# Changing a nanobody against a winged helix-turn-helix regulator

The nanobody covers a patch of helices, loops and a short stretch of strand on its target, a winged helix-turn-helix transcriptional regulator from Planctomycetia. Charged and polar side chains dominate this surface. All structures and binding outcomes here are computed, not measured.

Target sequence: MKRKSKPKAACCPPPEDSPDLRPTEGPQADRELASFAKALGHVARVQIVRLLLRKNSCVCGGIVDELPLAQSTVSQHLKVLKQAGLVRGEIDGPRVCYCIEPRALRRLRALVGSL

Starting nanobody: EVQLVESGGGLVQPGGSLRLSCAASGYTSSINAMGWYRQAPGKGREFVAAINWNDITYYADSVKGRFTISRDNSKNTVYLQMNSLRAEDTAVYYCAAGENLYSGPKYWGQGTQVTVSS

Computed backbone of the complex, before any changes:
């Protein structure tokens, strides 16, 4: 009995980006960086981000299997990452597909780079 | 399906104020950011302001210090307080909603006219 039948949806296609010209210093930038840092301030969420980056595409229904965490715990972490903008997700009936938001990751790197 | 309904547009003299509202309804569980764009006659639609559910805000340079975006506690309604209005602020203002501040708008409202006439 084989099952891994397919990753069907090309969810979260990477957008072609213009440069992000928003300032990396100042009160708004500081709040933005703090929001990202809070979202990454848990080992499980860093591991989720690394998993999604390694896949280099969307991940449907497999995140729980690749982490030593209960499904409800993984869902809570994904919500935190989604609300900060680091992760995108699409619910498709019984499946949920996730990927990294590359524009947010690039923005985070720029913000950290200006510390 | 998400529906966005704007209100609060109108005619105002330069230096005046207006407050726009946008209410989201329908299947909103994937929406974590909302904002405003505007389109003047003969021009493209331009970004004005956005806010996410962590209360991170962005503003176009042309409106910083004059406009303030906010949301209610339900996260289904956003507001744009527009102060010190100028003739160049005249446009149709569109509410937009999306998954986050970085992926761009997914849903659009029908627009509300703001006219600043000297």
């Amino acid at each position: 009995m084989k099952r891994k039948s397919k990753p069907k949806a090309a969810c979260c296609p990477p957008p072609e980006d213009s440069p992000d010209l928003r300032p990396t210093e100042g009160p708004q930038a500081d709040r933005e960086l703090a929001s990202f840092a809070k979202a990454l301030g848990h080992v499980a969420r860093v591991q989720i981000v690394r998993l999604l980056l390694r896949k280099n595409s969307c991940v449907c229904g497999g995140i729980v299997d690749e982490l030593p965490l209960a499904q409800s715990t993984v869902s809570q972490h994904l919500k935190v990452l989604k609300q900060a903008g680091l992760v995108r997700g699409e619910i498709d009936g019984p499946r949920v597909c996730y990927c990294i938001e590359p524009r947010a990751l690039r923005r985070l790197r720029a913000l950290v780079g200006s510390l | 399906e998400v529906q966005l309904v704007e209100s609060g547009g109108g005619l105002v003299q330069p230096g005046g104020s207006l407050r726009l509202s946008c209410a989201a309804s329908g299947y909103t569980s994937s929406i974590n950011a909302m904002g405003w764009y505007r389109q003047a006659p003969g021009k493209g639609r331009e970004f004005v302001a956005a806010i996410n559910w962590n209360d991170i805000t962005y503003y176009a340079d042309s409106v910083k210090g004059r406009f303030t975006i906010s949301r209610d506690n339900s996260k289904n309604t956003v507001y744009l307080q527009m102060n010190s209005l100028r003739a160049e602020d005249t446009a149709v203002y569109y509410c937009a909603a999306g998954e986050n501040l970085y992926s761009g708008p997914k849903y659009w409202g029908q627009g509300t006219q703001v006219t600043v006439s000297s």

Numbering runs sequentially along each chain, without an antibody numbering scheme. Every change is in the nanobody, and target residues are marked as such. Each variant is built on and compared with the template, the best design so far.

## N52H and N100Y

N52 in CDR2 grazes target Q83, and N100 in CDR3 rests on target G85. Do N52H and N100Y improve recognition?

Prediction: No, recognition worsens sharply. No reliable binding pose emerges. Either ring may crowd the space an asparagine fits, but their effects cannot be separated.

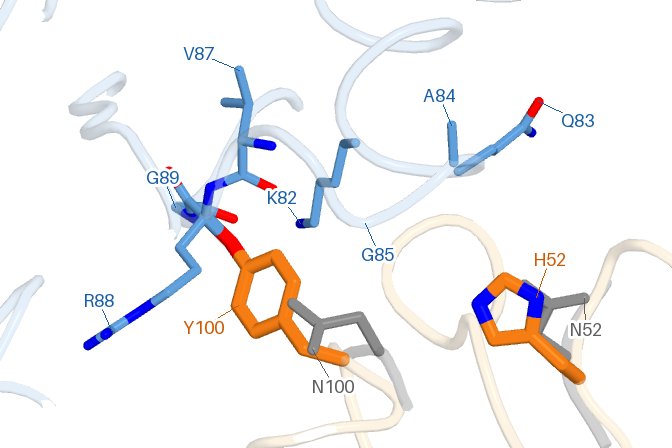
N52H and N100Y near target Q83 and G85, with old side chains gray, new ones orange and target residues blue. Throughout, dashed lines are the polar contacts of just the one model drawn; only those that persist from model to model count as bonds in the text.

## E99N

E99 in CDR3 hydrogen-bonds to the backbone of target G89. Does E99N raise, lower or preserve binding?

Prediction: It lowers binding greatly. The complex has no dependable arrangement. Shorter and uncharged, asparagine may miss the strand and lose attraction to neighboring target R88.

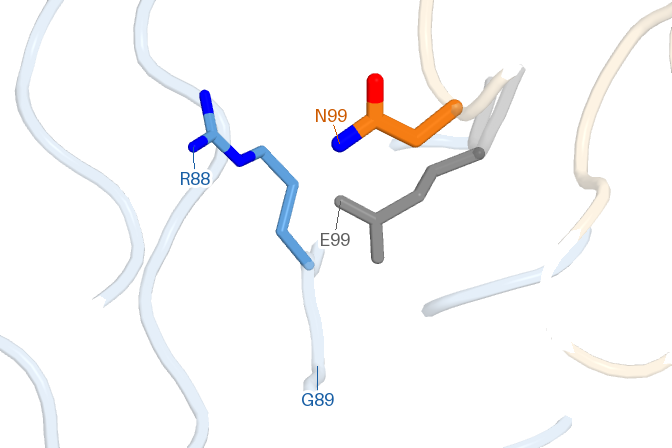
E99N overlaid on the template's pose, beside target R88 and G89.

## I56Y

I56 in CDR2 lies against target R31 and S35. If we make I56Y, do we lose affinity?

Prediction: Yes, affinity falls steeply. The nanobody finds no clear placement. A compact aliphatic group probably fits this helix face better than a long aromatic one.

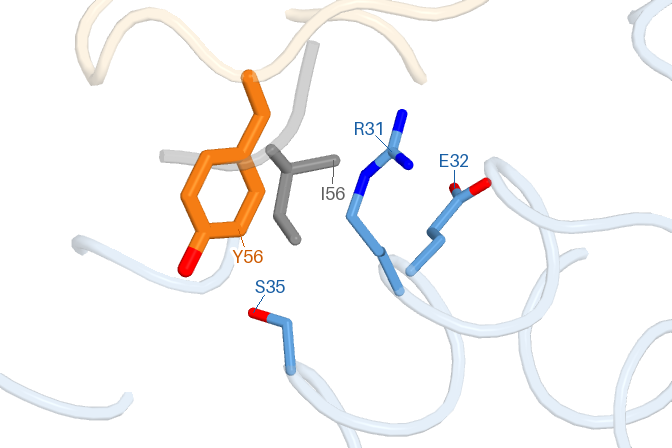
I56Y with target R31, E32 and S35.

## Y102L

Y102 in CDR3 nestles among target F36, G85, E101, R103, A104 and R107. It hydrogen-bonds to target E32 and, through its backbone, to target R103. Does Y102L improve recognition?

Prediction: No, recognition is much poorer. The pose becomes uncertain. Leucine remains hydrophobic but lacks the flat ring and hydroxyl that seem to suit this partly polar pocket.

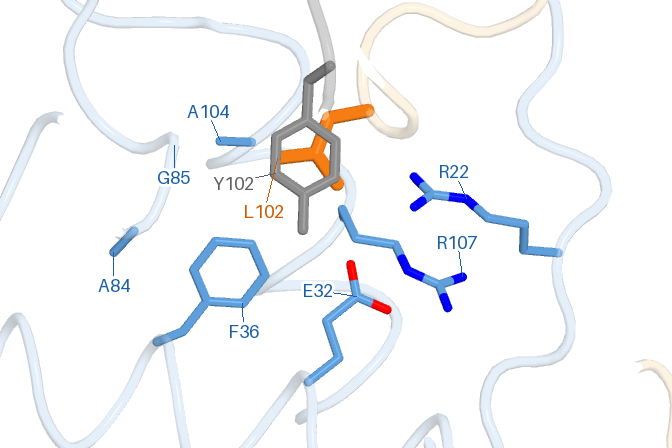
Y102L among target E32, F36, A104 and R107.

## Y102W

The same tyrosine lies against target F36 while bonding to target E32. Does Y102W raise, lower or preserve binding?

Prediction: It lowers binding substantially. No convincing complex forms. Tryptophan is aromatic and can donate a hydrogen bond, but its wider ring and differently placed donor probably mismatch the pocket.

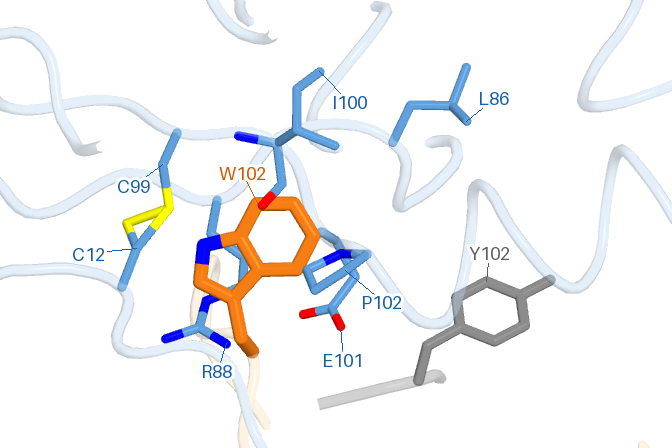
Y102W overlaid on the template's pose, near target L86, R88 and E101.

## Y102H and S103G

Next to the pocket-filling Y102, S103 lightly touches target R88, E101 and R103. Do Y102H and S103G cost affinity?

Prediction: Yes, a great deal. The binding mode is unresolved. Histidine may fall short of target E32, and glycine may loosen the loop; either could be responsible.

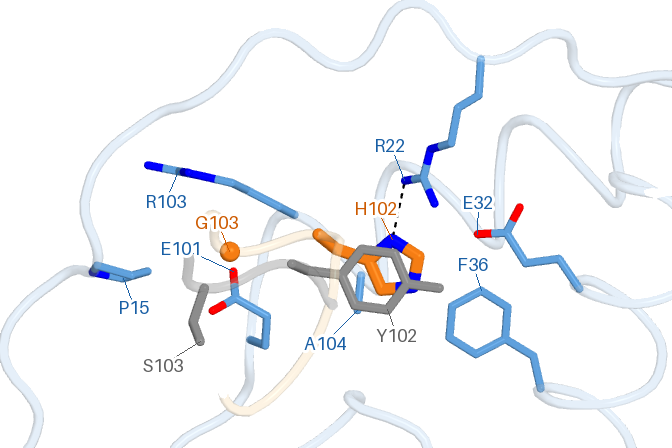
Y102H and S103G near target E32, F36, E101 and R103.

## D55G and G98A

Neither D55 in CDR2 nor G98 in CDR3 keeps a steady contact with the target. Do D55G and G98A improve recognition?

Prediction: No, recognition worsens. The model cannot place the nanobody reliably. Contacts do not explain this, though adding or removing a glycine can alter a loop's preferred shape.

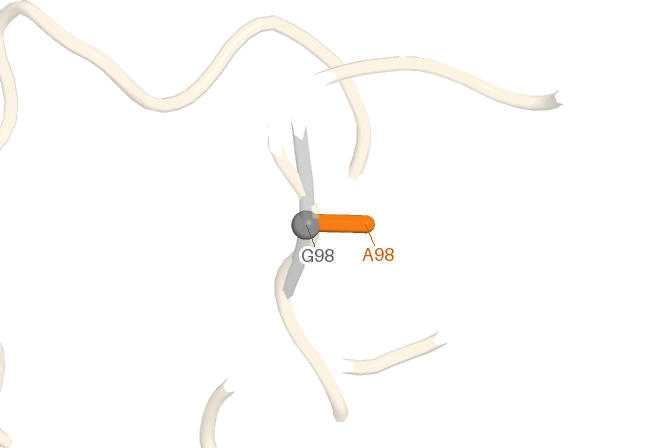
G98A overlaid on the template's pose, with no target residue close enough to draw.

## Y58F and Y102S

Y58 in CDR2 presses against and hydrogen-bonds to target R22 and E32, and Y102 also bonds to target E32. Do Y58F and Y102S raise, lower or preserve binding?

Prediction: They lower it greatly. No trustworthy pose remains. Phenylalanine lacks the hydroxyl and serine is very short, so target E32 plausibly loses both partners. Neither change is isolated.

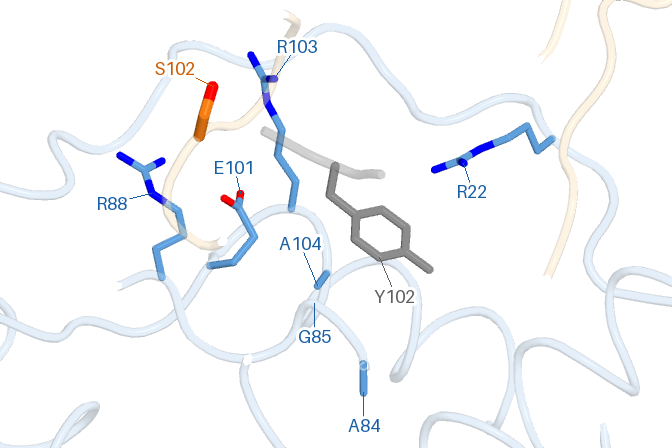
Y102S overlaid on the template's pose, near target G85, E101, R103 and A104.

## Y58K and N100W

Y58 bridges target R22 and E32, while N100 sits against target G85. If we make Y58K and N100W, do we lose affinity?

Prediction: Yes, affinity drops sharply. The docking is uncertain. Lysine might be repelled by target R22, or tryptophan might be too bulky so near the target's backbone.

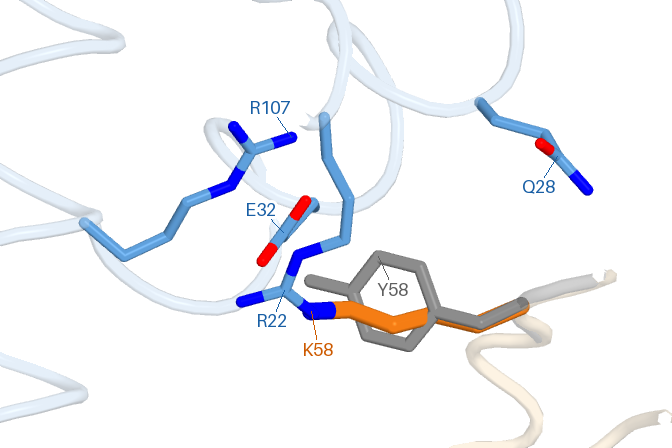
Y58K overlaid on the template's pose, with target R22, Q28, E32 and R107.

## S103T

S103 only brushes target R88, E101 and R103. Does S103T improve recognition?

Prediction: No, recognition is far weaker. No well-defined pose is found. Threonine keeps the hydroxyl, so its extra methyl may crowd the site or bend the loop unfavorably.

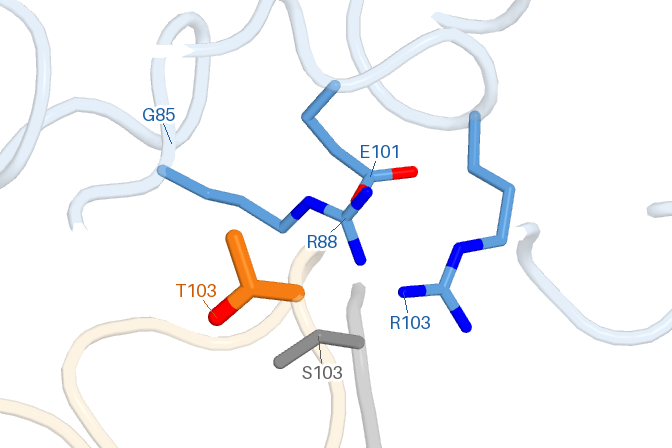
S103T near target G85, R88, E101 and R103.

## G104P

G104 in CDR3 makes glancing contact with target R103. Does G104P raise, lower or preserve binding?

Prediction: It raises binding. Proline only skims target E16 and R103, but neighboring S103 gains a hydrogen bond to target E101. Proline restricts the backbone, which may hold CDR3 in a useful shape. G104P joins the template.

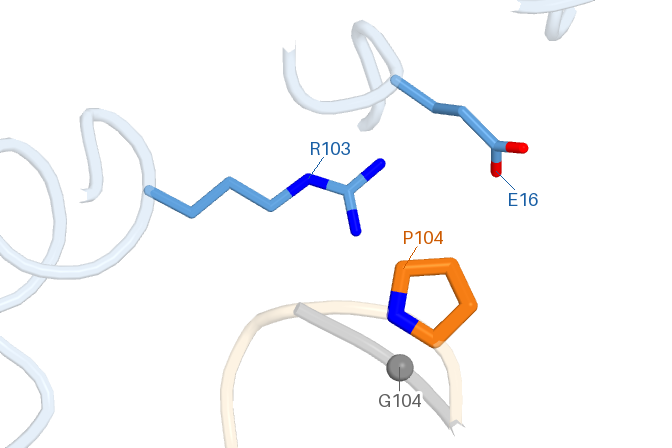
G104P with target E16 and R103.

## T57H and Y59D

In CDR2, the backbone of T57 hydrogen-bonds to target Q28, while Y59 has no lasting target contact. Do T57H and Y59D cost affinity?

Prediction: No, we gain it. H57 keeps the backbone bond and adds a side-chain bond to target Q28; D59 makes no steady contact. W53 now lies against target Q83 and bonds to it through its own backbone. N54 switches its bond from that glutamine's backbone to its side chain, and Y58 loses its bond to target R22.

CDR2 appears to resettle, though neither change can take sole credit. Both enter the template.

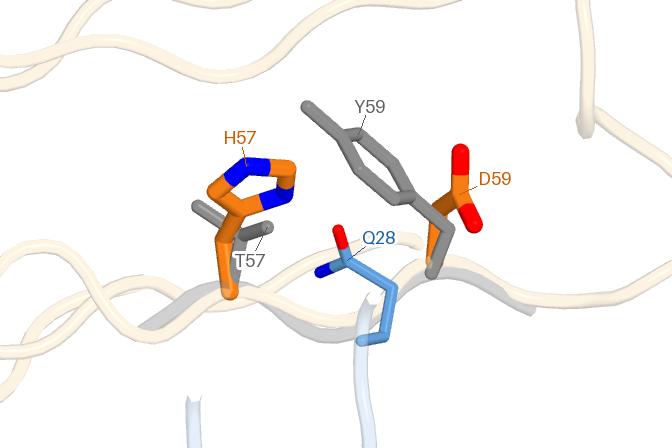
T57H and Y59D, with target Q28.

## H57S

H57 bonds to target Q28 through both backbone and side chain. Does H57S improve recognition?

Prediction: No, recognition is about the same. Serine retains only the backbone bond, suggesting that histidine's additional bond contributes little. The template keeps H57.

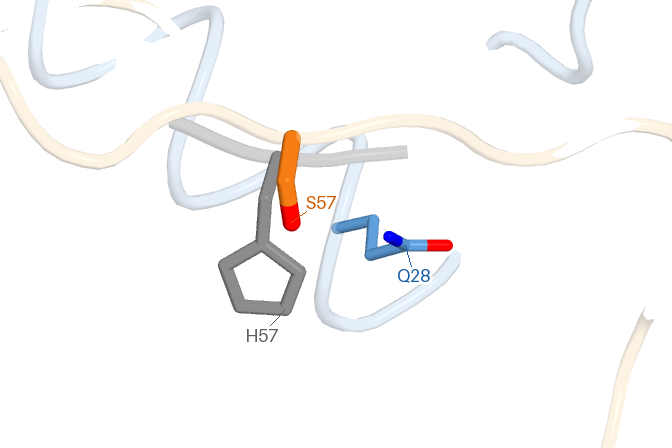
H57S beside target Q28.

## N52V

N52 has just a light contact with target Q83. Does N52V raise, lower or preserve binding?

Prediction: It lowers binding greatly. Valine has no steady target contact. W53 and N54 lose their bonds to target Q83, and N54 no longer rests against it, although Y102 gains packing against target E32 and G85. Asparagine may support the CDR2 turn in a way that neither valine nor histidine can.

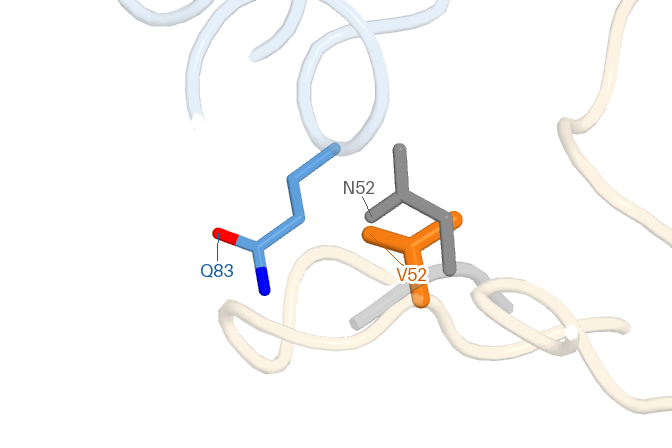
N52V near target Q83.

## L101M and S103V

L101 in CDR3 grazes target R22, and S103 now hydrogen-bonds to target E101 and R103. If we make L101M and S103V, do we lose affinity?

Prediction: Yes, affinity falls. Methionine still grazes target R22, while valine merely brushes target P15, R88, E101 and R103. W53 also loses its backbone bond to target Q83. Losing the small polar serine is a plausible cause, with branching suspect as in S103T, but L101M may contribute.

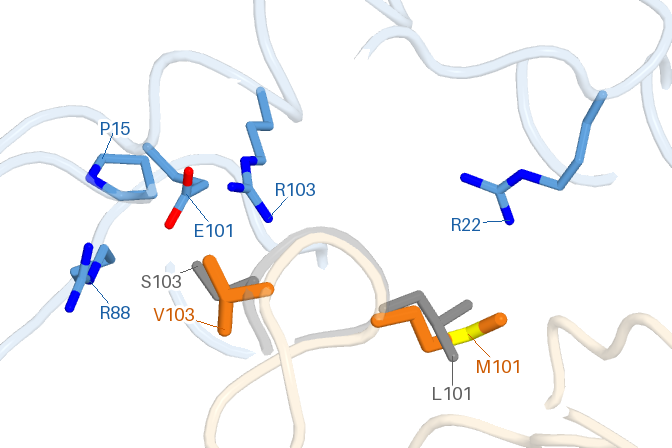
L101M and S103V near target R22, R88, E101 and R103.

## Y58L and Y102F

Y58 now contacts target R22 and Q28 and bonds to target E32 and R107. Y102 also bonds to target E32 from its pocket beside target F36. Do Y58L and Y102F improve recognition?

Prediction: No, recognition deteriorates severely. No reliable pose is left. Both hydroxyls disappear, which probably leaves charged target groups without partners, though the loss cannot be assigned to one position.

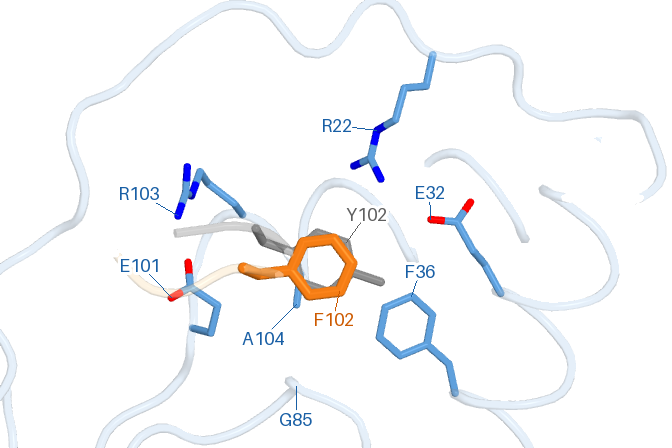
Y102F among target R22, E32, F36 and A104.

## D55E

D55 has no persistent target contact. Does D55E raise, lower or preserve binding?

Prediction: It lowers binding. Glutamate makes no steady contact either. W53 loses its backbone bond to target Q83, N54 shifts its bond to that residue's backbone, and Y102 gains packing against target G85. Since the charge is unchanged, aspartate's shorter side chain may matter for shaping the turn.

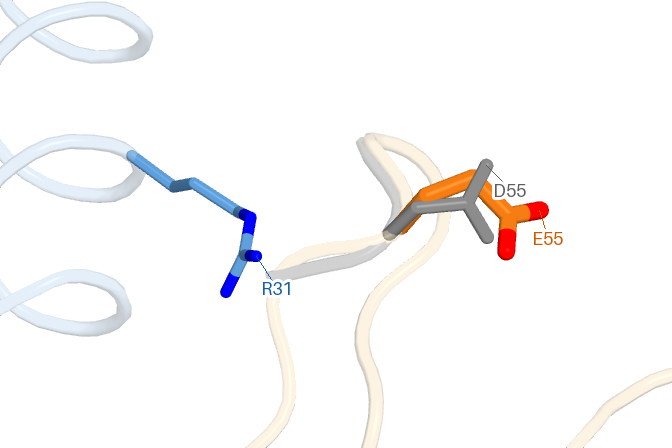
D55E near target R31.

## W53V

W53 in CDR2 lies against target Q83 and bonds to it through its own backbone. Does W53V cost affinity?

Prediction: No, we gain it. Valine keeps the packing without the bond. N54 gives up its bond to target S35 and its packing and side-chain bond with target Q83, bonding to that glutamine's backbone instead. Y102 gains packing against target G85.

The smaller side chain may seat more easily. However, similar shifts accompany the predicted loss with D55E, so contacts alone do not explain the gain. W53V is carried forward.

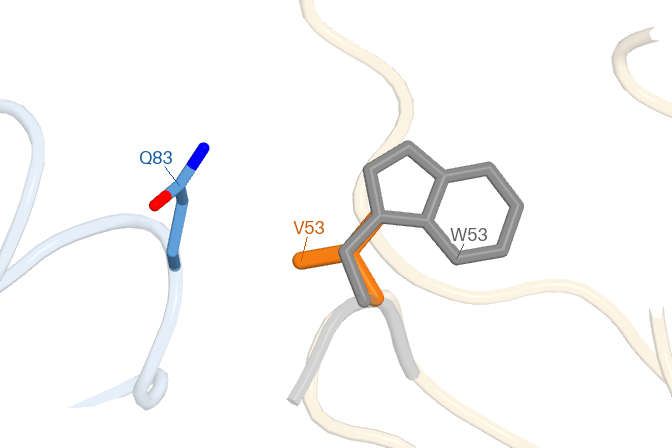
W53V beside target Q83.

## What the target wants from a binder

The best design overall carries W53V, T57H, Y59D and G104P. It is predicted to bind far better than the starting nanobody, with a confidently modelled interface.

Final nanobody: EVQLVESGGGLVQPGGSLRLSCAASGYTSSINAMGWYRQAPGKGREFVAAINVNDIHYDADSVKGRFTISRDNSKNTVYLQMNSLRAEDTAVYYCAAGENLYSPPKYWGQGTQVTVSS

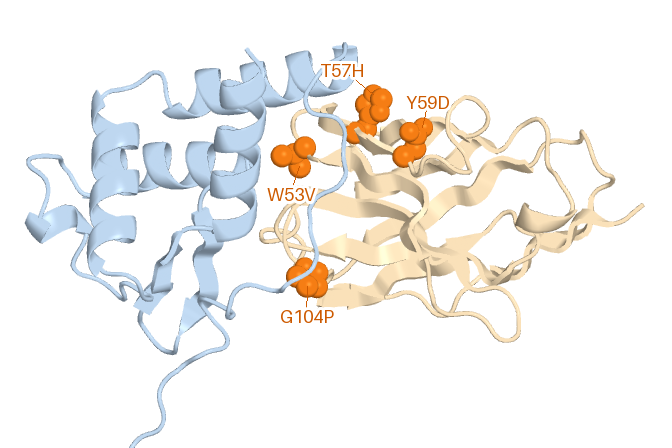
The final complex, with the target pale blue, the nanobody pale orange and side chains that differ from the start as orange spheres.

The predictions favor tyrosine at nanobody position 102, filling the pocket by target F36 and bonding to target E32. Y58 bonds to target E32 and R107, though it is only ever changed alongside another residue.

Elsewhere in CDR3, they favor glutamate at 99, which reaches the backbone of target G89 and forms a salt bridge with target R88, despite the like charge of nearby target E90. K106 pairs with that target glutamate. Small polar N100 and S103 bond to target E101, with proline at 104 probably steadying the loop.

In CDR2, they favor compact aliphatic side chains: V53 against target Q83, and I56 along target R31, E32 and S35. N54 bonds to the backbone of target Q83, and position 57 accepts histidine or serine beside target Q28.

The predictions argue against replacing Y102, shortening and neutralizing E99, placing a bulky ring at 56 or branching at 103. They also favor keeping N52 and D55, which have little direct contact but may shape the loop that does.